# Tuning a nanobody against a Gemella DUF3168 protein

The target is a DUF3168 domain-containing protein from Gemella.

Target sequence: MNNILTTVYEALTDLGIPVAYFNFDKTEEIQAPFIIFRNTKKIVSADSDIYCYKHEFNIELYYHGGDDELAENFRETLYGIKKVVNYEQTPLEGVVLLRATFDLLEEKGETNEQ

Starting nanobody, numbered sequentially along the chain: QVQLVESGGGLVQAGGSLRLSCAASGSFKFISAMGWYRQAPGKQREVVATSFHDGDTEYADSVKGRFTISRDNDKNTVDLQMNNLKPEDTADYYCRANALNRDGILRSYWGQGTQVTVSS

Predicted structure:
Amino acid sequence: MNNILTTVYEALTDLGIPVAYFNFDKTEEIQAPFIIFRNTKKIVSADSDIYCYKHEFNIELYYHGGDDELAENFRETLYGIKKVVNYEQTPLEGVVLLRATFDLLEEKGETNEQ
Amino acid sequence: QVQLVESGGGLVQAGGSLRLSCAASGSFKFISAMGWYRQAPGKQREVVATSFHDGDTEYADSVKGRFTISRDNDKNTVDLQMNNLKPEDTADYYCRANALNRDGILRSYWGQGTQVTVSS
């Protein structure tokens, strides 16, 4: 069984920095660089039938300014998942937030993995 | 340091409304999420609603349709509009924020809480 969320998580962990699905309840501190991600799952329907599921991902890399290699590796990692990814950078006084957004489609039924 | 100050709690009859407000101040670069927790006597603290910096929101099932969270990123405030209040909503309500400090550390901060009492 393929889990889109697990696939994205595992790819991000290959970057070698902390990766967390957003957990507002955690009290632990996280030092940059780190990745926090979350998703929403939406139903795509036609004529009252469920056609597929759309997973909208919001993936946030917080990294120290000047670490261009990490930022490039992050982009290459996501390119391996989805060819078209929207990126937005926000400078935060020595830390940079690089936000990636994209969607992935999941066909109805657990056996449609490719 | 980040300080969170809540306001707007009080006593209200069932079916009534209250608006809670939380203001964040202090030394931080960015607040990634703000939200509300509550704790009733003898119960575990639970999340009520979360507002993310990008505009997304999440609600506990027990409050969906009755509570509305809103965030003002310019003022660093988060409000919780509570409508159709029930005795089960009686609790201490706590503001929580995840904020990136000047050292590049994302930390969680808690307010002191504000009491909401819903009488039948």
């Amino acid at each position: 069984m393929n889990n889109i969320l697990t696939t994205v998580y595992e790819a991000l962990t290959d970057l070698g920095i902390p990766v967390a699905y957003f957990n507002f309840d955690k009290t632990e501190e996280i030092q940059a660089p780190f990745i926090i991600f979350r998703n929403t799952k939406k139903i795509v329907s036609a004529d009252s039938d469920i056609y597929c599921y759309k997973h909208e991902f919001n993936i946030e890399l917080y990294y120290h300014g000047g670490d261009d290699e990490l930022a490039e590796n992050f982009r290459e990692t996501l390119y391996g998942i989805k060819k078209v990814v929207n990126y937005e950078q926000t400078p935060l006084e020595g830390v940079v937030l690089l936000r990636a957004t994209f969607d992935l489609l999941e066909e109805k039924g657990e056996t449609n993995e490719q | 340091q980040v300080q969170l100050v809540e306001s707007g709690g009080g006593l209200v009859q069932a079916g009534g409304s209250l608006r809670l407000s939380c203001a964040a101040s202090g030394s931080f670069k960015f607040i990634s999420a703000m939200g509300w927790y509550r704790q009733a006597p003898g119960k575990q603290r639970e999340v009520v609603a979360t507002s993310f910096h990008d505009g997304d929101t999440e609600y506990a099932d027990s409050v969906k349709g009755r509570f509305t969270i809103s965030r003002d990123n310019d003022k660093n405030t988060v409000d919780l509009q509570m409508n159709n209040l029930k005795p089960e909503d009686t609790a201490d309500y706590y503001c929580r924020a995840n904020a990136l400090n000047r050292d590049g550390i994302l930390r969680s901060y808690w307010g002191q809480g504000t009491q909401v009492t819903v009488s039948s």

Nothing here is measured in a lab: structures and outcomes alike are computer predictions.

## F52N/L100F

Judged against the starting design, our first reference, the F52N/L100F variant's predicted hold on the target is far looser. In the reference, Phe52 in CDR2 rests against target Phe22 and Arg38, while Leu100 in CDR3 sits among target Phe34, Tyr62, Leu92 and Val95. The variant cannot be placed reliably. Losing a ring at one site or crowding the other could be responsible.

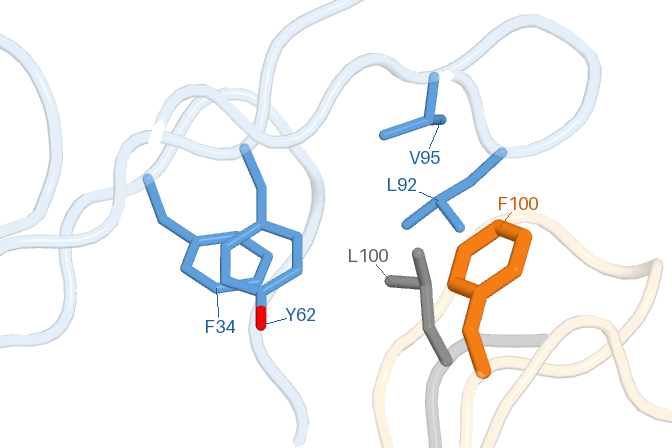
L100F overlaid on the reference pose, with the old side chain gray, the new one orange, and target Phe34, Tyr62, Leu92 and Val95 blue. Each close-up shows one of several predicted models, with close polar atoms joined by dashes; the description keeps to bonds found in a majority of the models.

## F52K/R96S

Predicted affinity for F52K/R96S is badly compromised. Arg96 in CDR3 normally hydrogen-bonds to the backbone of target Phe24 and Asp25, which serine is probably too short to reach. Lysine at 52 would also bring a positive charge near target Arg38. No dependable pose emerges, and either swap could be at fault.

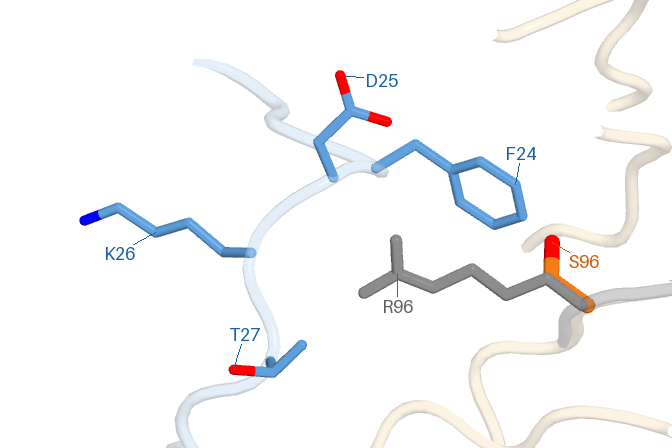
R96S overlaid on the reference pose, beside target Phe24, Asp25, Lys26 and Thr27.

## F52D

There is reason to expect that F52D alone makes binding weaker. Aspartate might seem a natural partner for target Arg38, but the swap removes the ring lying against that residue and target Phe22, and the pose becomes uncertain. A broad, flat surface appears more useful here than a complementary charge.

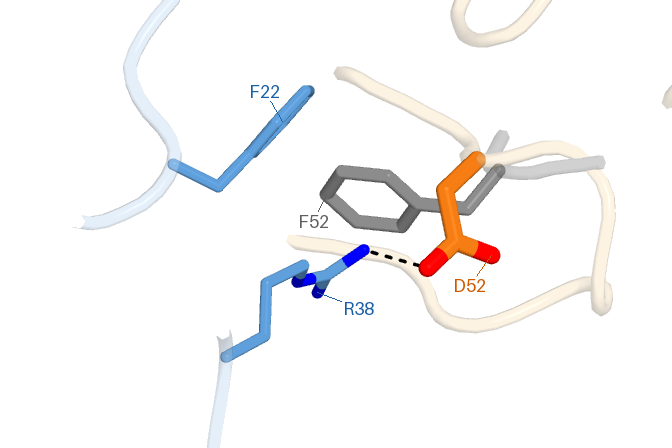
F52D with target Phe22 and Arg38.

## I105K/L106K

When it comes to I105K/L106K, modelled binding gets much worse. In CDR3, Ile105 lies along target Glu29 and Gln31, while Leu106 touches target Phe34 and pairs its backbone with target Ile30. The variant has no trustworthy pose. Two flexible, charged side chains may unsettle this closely fitted stretch, despite the glutamate nearby.

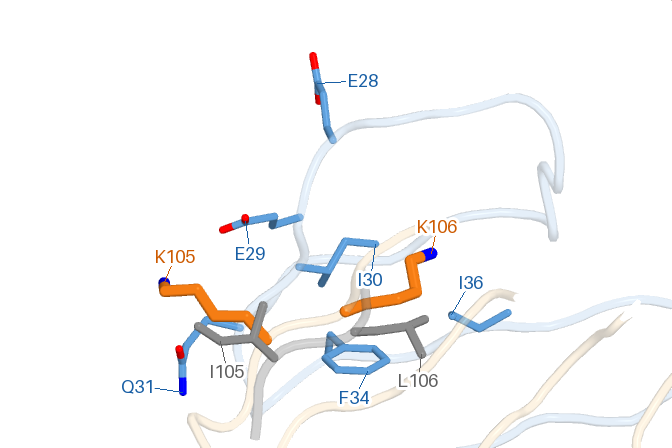
I105K/L106K overlaid on the reference pose, near target Glu29, Ile30, Gln31 and Phe34.

## D54Y/L106S

The D54Y/L106S change seems to help predicted binding, and this variant becomes the reference. Asp54 in CDR2 gives up a salt bridge with target Arg38 and a hydrogen bond to target Asn58, and the tyrosine instead leans on target Leu97 and Arg99.

Binder Ser106 keeps the leucine's backbone bond to target Ile30 and its contact with target Phe34, while binder Ser108 gains a backbone bond with target Glu28. The new aromatic packing is a plausible source of the gain, but neither swap is tested alone.

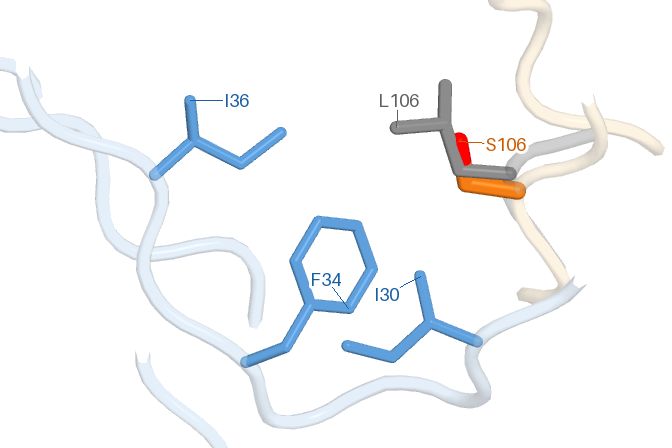
L106S with target Ile30, Phe34 and Ile36.

## G104F/R107Y

If G104F/R107Y is applied to the binder, binding is expected to drop sharply. In CDR3, Gly104 pairs its backbone with target Ala32, and Arg107 forms a salt bridge with target Glu29. Tyrosine cannot supply that charge, and phenylalanine may be too bulky for the glycine's place. Without a reliable pose, both explanations remain open.

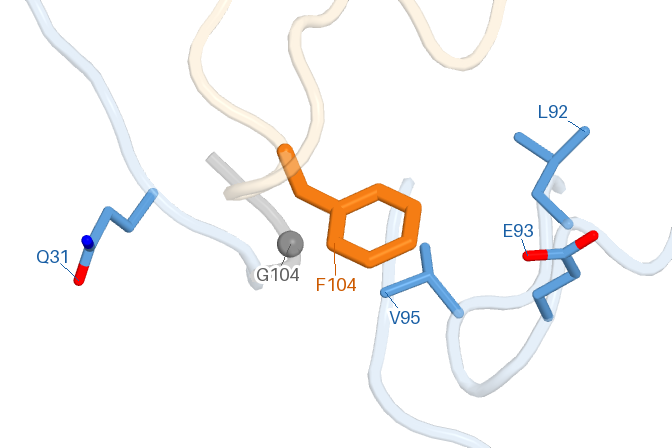
G104F with target Gln31, Leu92, Glu93 and Val95.

## S32W

Compared with the reference, the S32W variant has a firmer predicted hold, so the swap is carried forward. Ser32 in CDR1 only grazes target Tyr62, whereas tryptophan reaches target Asn23, Phe34, Ile36 and Tyr62. The large ring probably covers a mostly hydrophobic patch that serine leaves unused.

Elsewhere, binder Ser108 and Trp110 gain hydrogen bonds to target Glu28, while binder Phe30 and Leu100 lose touch with target Leu97 and Leu92, respectively.

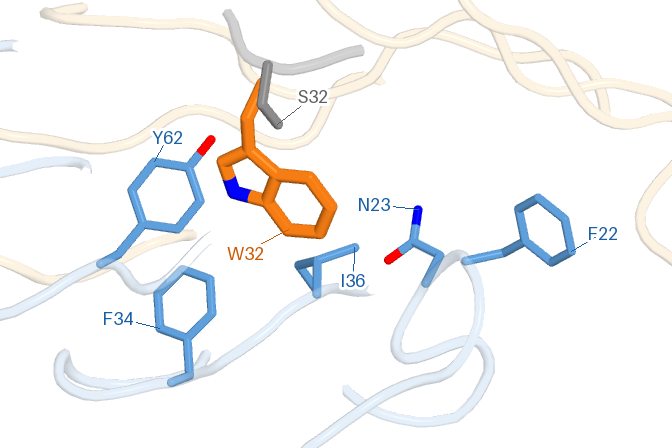
S32W with target Phe22, Asn23, Phe34, Ile36 and Tyr62.

## S108D

Computed affinity for S108D is severely compromised. Ser108 in CDR3 nestles against target Glu28, hydrogen-bonding to it in addition to pairing backbones. Aspartate would set one negative charge beside another, and that repulsion may be why no convincing complex emerges.

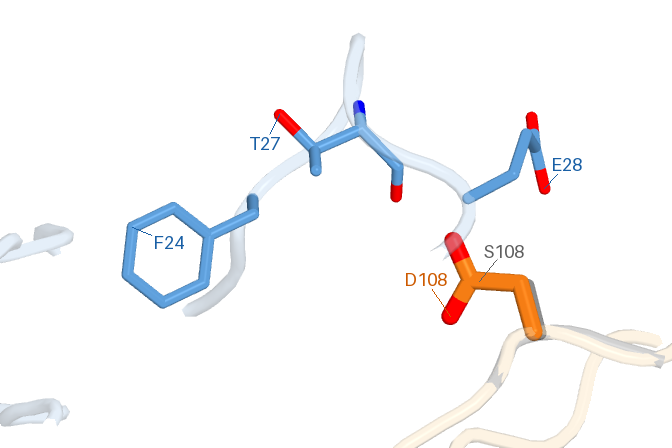
S108D overlaid on the reference pose, beside target Phe24, Thr27 and Glu28.

## S108G

S108G can be expected to weaken binding. Glycine preserves the backbone pairing with target Glu28 but loses serine's other contacts there, and binder Arg96 lets go of the backbone of target Phe24. New contacts from binder Phe30 to target Leu97 and binder Tyr54 to target Glu88 apparently do not compensate. Glycine may also leave the loop too flexible.

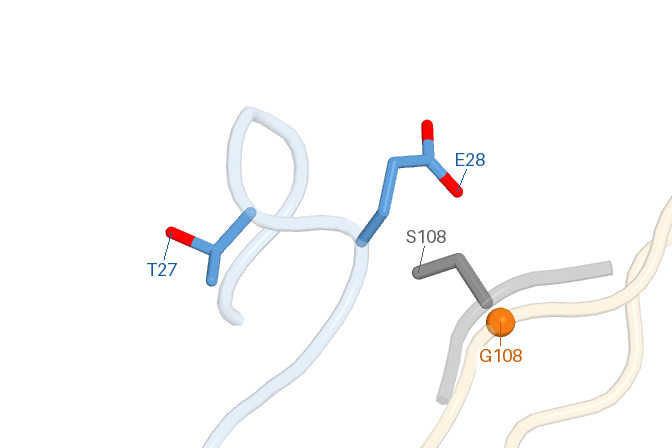
S108G with target Thr27 and Glu28.

## T57I/N98D

With T57I/N98D, predicted binding gets worse. Position 57 in CDR2 makes no lasting target contact before or after, and position 98 in CDR3 hydrogen-bonds to target Asn23 either way. Binder Arg96 gains a bond to that same asparagine, while binder Ser108 and Trp110 lose bonds to target Glu28. The swapped residues' own contacts do not explain the decline.

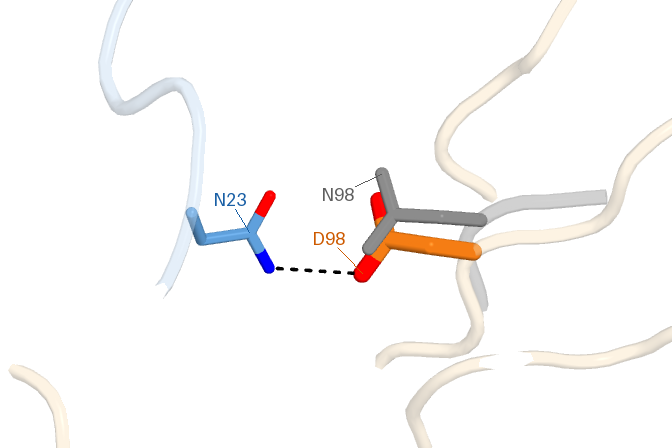
N98D with target Asn23.

## G104I

The G104I swap seems to hurt modelled binding a great deal. Isoleucine keeps the backbone bond with target Ala32 and adds packing against target Ala32, His64, Gly94 and Val95. Binder Tyr54 also reaches target Glu88, though binder Leu100 loses target Tyr62. These contacts do not account for so large a drop, but a branched, nonpolar side chain may strain the loop.

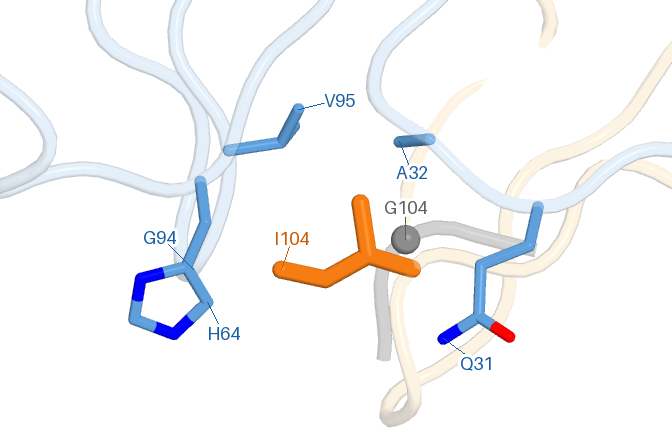
G104I with target Gln31, Ala32, His64, Gly94 and Val95.

## Y54N/R96D

Apply Y54N/R96D, and binding is predicted to go down. Binder Asn54 hydrogen-bonds to target Arg38 but abandons the tyrosine's contacts with target Leu97 and Arg99. Binder Asp96 forms a salt bridge with target Lys26, replacing arginine's bridge to target Asp25 and its bonds to the backbone of target Phe24 and Thr27.

Binder Ser108 also loses its hydrogen bonds with target Glu28, and binder Trp32 leaves target Phe34. The new polar pairings appear to be worth less than what they displace.

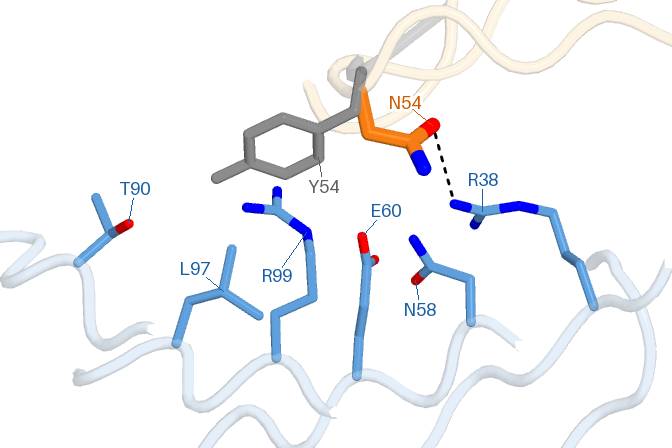
Y54N with target Arg38, Asn58, Leu97 and Arg99.

## G104D

Set against the reference, the G104D variant's computed grip is firmer, and the swap is kept. Aspartate retains the backbone bond with target Ala32 and settles against target His64 and Val95. Binder Phe30 regains target Leu97, binder Leu100 trades target Tyr62 for Leu92, and binder Lys29 exchanges its salt bridge with target Glu93 for a bond to that residue's backbone.

Isoleucine reaches much the same surface and fares poorly, so filling space is not enough. A short polar side chain may better suit the loop and the neighbouring histidine.

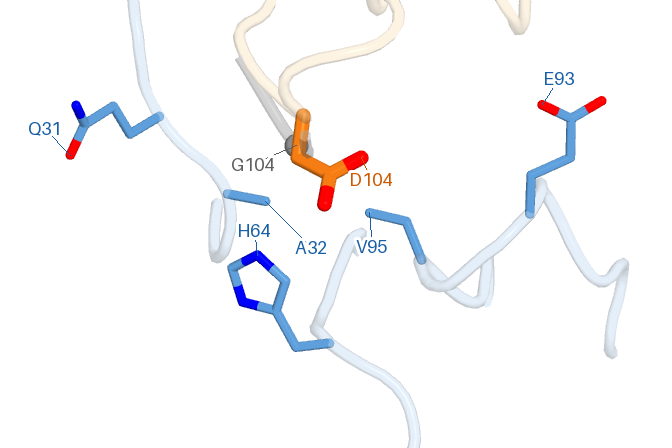
G104D with target Gln31, Ala32, His64, Glu93 and Val95.

## F52Y

Predicted affinity for F52Y is essentially unaltered, so the reference keeps Phe52. Tyrosine preserves the ring's contacts with target Phe22 and Arg38 and adds a hydrogen bond to the Phe22 backbone. Binder Asp104 also gains a backbone bond to target Gln31. Such bonds may only repay the cost of taking polar groups out of water.

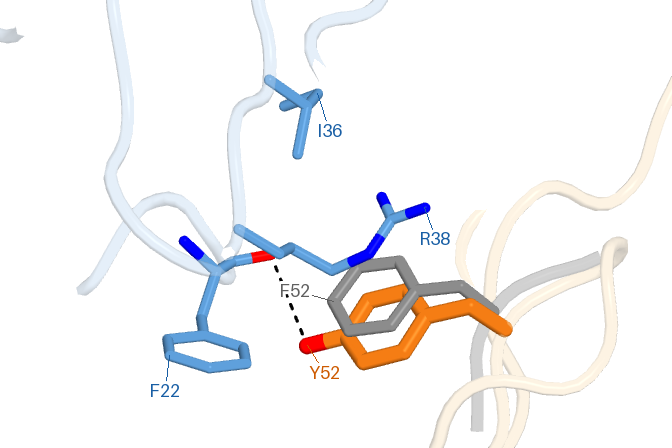
F52Y with target Phe22, Ile36 and Arg38.

## R96N/L100F

There are grounds to expect much weaker binding from R96N/L100F. In the reference, binder Arg96 bonds to the backbone of target Phe24, and binder Leu100 fits against target Leu92 and Val95. The variant's placement is unresolved. Asparagine may be too short, phenylalanine too large, or both.

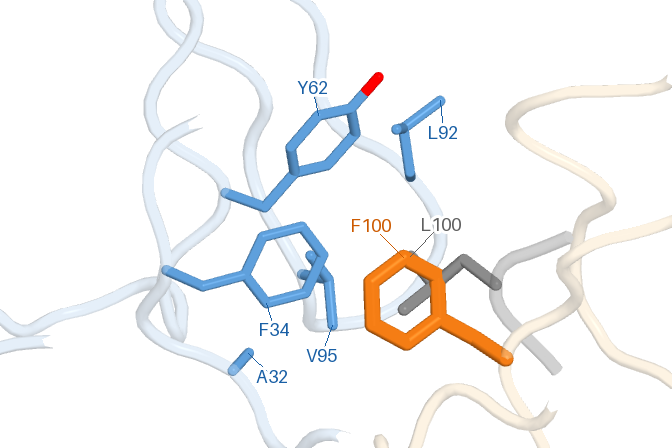
L100F with target Ala32, Phe34, Tyr62, Leu92 and Val95.

## N98T/L100F

As for N98T/L100F, computed binding gets far worse. Threonine may disrupt the hydrogen bond from binder Asn98 to target Asn23, though there is no reliable pose to inspect. Every variant containing L100F has fallen steeply, which suggests the leucine's niche beside target Leu92 and Val95 cannot take a ring. Still, that swap always comes with another.

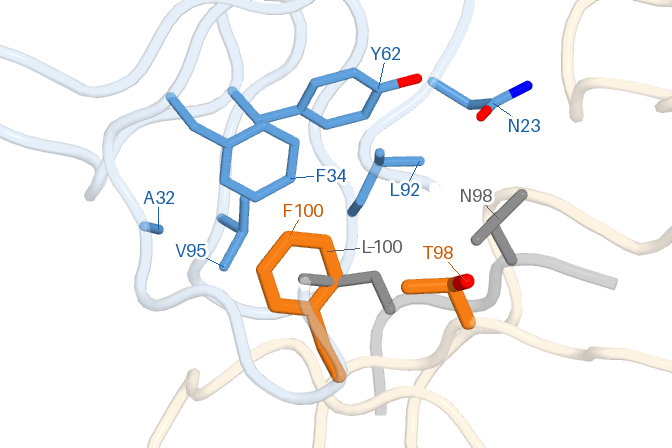
N98T/L100F with target Asn23, Phe34, Tyr62, Leu92 and Val95.

## F52H

The F52H change appears to hurt predicted binding. Histidine stays against target Arg38 and hydrogen-bonds to it and to target Glu60, but loses the contact with target Phe22. Binder Thr50 now touches that phenylalanine, apparently without making up the difference. Together with the aspartate and tyrosine results, this points to a preference for a larger, more hydrophobic ring.

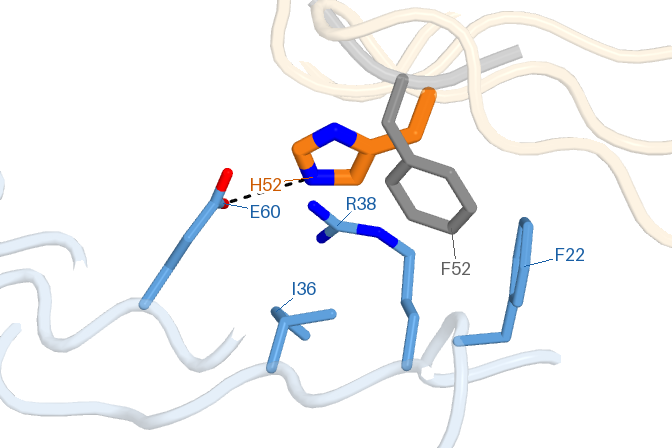
F52H with target Phe22, Ile36, Arg38 and Glu60.

## W32Y

If W32Y is applied, binding is expected to go up, and the variant becomes the reference. Tyrosine keeps tryptophan's contacts with target Ile36 and Tyr62 but releases target Asn23. Binder Arg96 now bonds to that asparagine and touches target Lys26, while binder Leu100 regains target Phe34.

In exchange, binder Asn98 loses its hydrogen bond to target Asn23, and binder Ser108 its backbone pairing with target Glu28. The smaller ring may cover the hydrophobic patch while giving its neighbours room to settle.

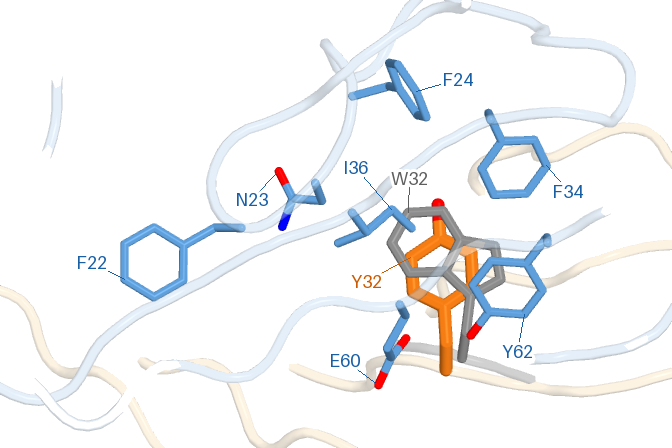
W32Y with target Asn23, Phe34, Ile36 and Tyr62.

## The resulting design

The best design overall carries S32Y/D54Y/G104D/L106S. It is predicted to bind far better than the starting nanobody, and its interface is modelled with confidence.

Final sequence: QVQLVESGGGLVQAGGSLRLSCAASGSFKFIYAMGWYRQAPGKQREVVATSFHYGDTEYADSVKGRFTISRDNDKNTVDLQMNNLKPEDTADYYCRANALNRDDISRSYWGQGTQVTVSS

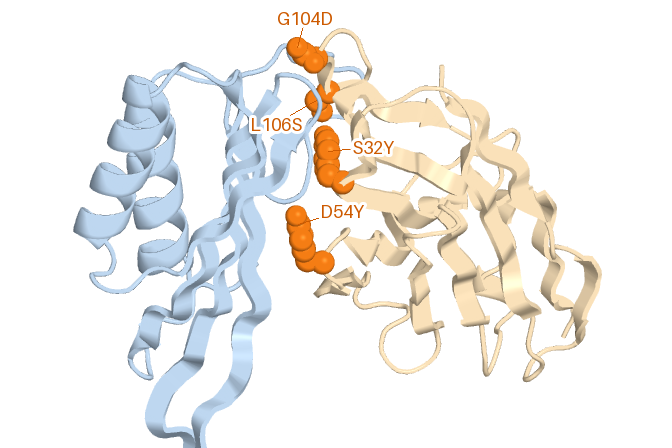
The whole final complex, with the target pale blue, the binder pale orange, and side chains that differ from the start as orange spheres.

## What this target wants from a binder

The predictions favor aromatic side chains from CDR1 and CDR2 across the target's strands and the adjoining loop. Binder Phe30 covers target Tyr62, Leu92 and Leu97. Position 32 does best with tyrosine against target Ile36 and Tyr62, and position 52 takes phenylalanine or tyrosine against target Phe22 and Arg38. Tyrosine at 54, beside target Leu97 and Arg99, is favored together with serine at 106.

In CDR3, they favor backbone pairing from positions 104 and 106 to target Ala32 and Ile30, with aspartate at 104 beside target His64 and serine at 108. Binder Arg96, Asn98, Leu100, Ile105 and Arg107 look worth keeping, although that evidence comes only from paired swaps.

The computed results argue against aspartate or histidine at 52, bulky hydrophobic residues at 104, aspartate or glycine at 108, a pair of lysines at 105 and 106, and probably phenylalanine at 100. Above all, they favor keeping a well-seated hydrophobic ring over trading it for a hydrogen bond or a charge.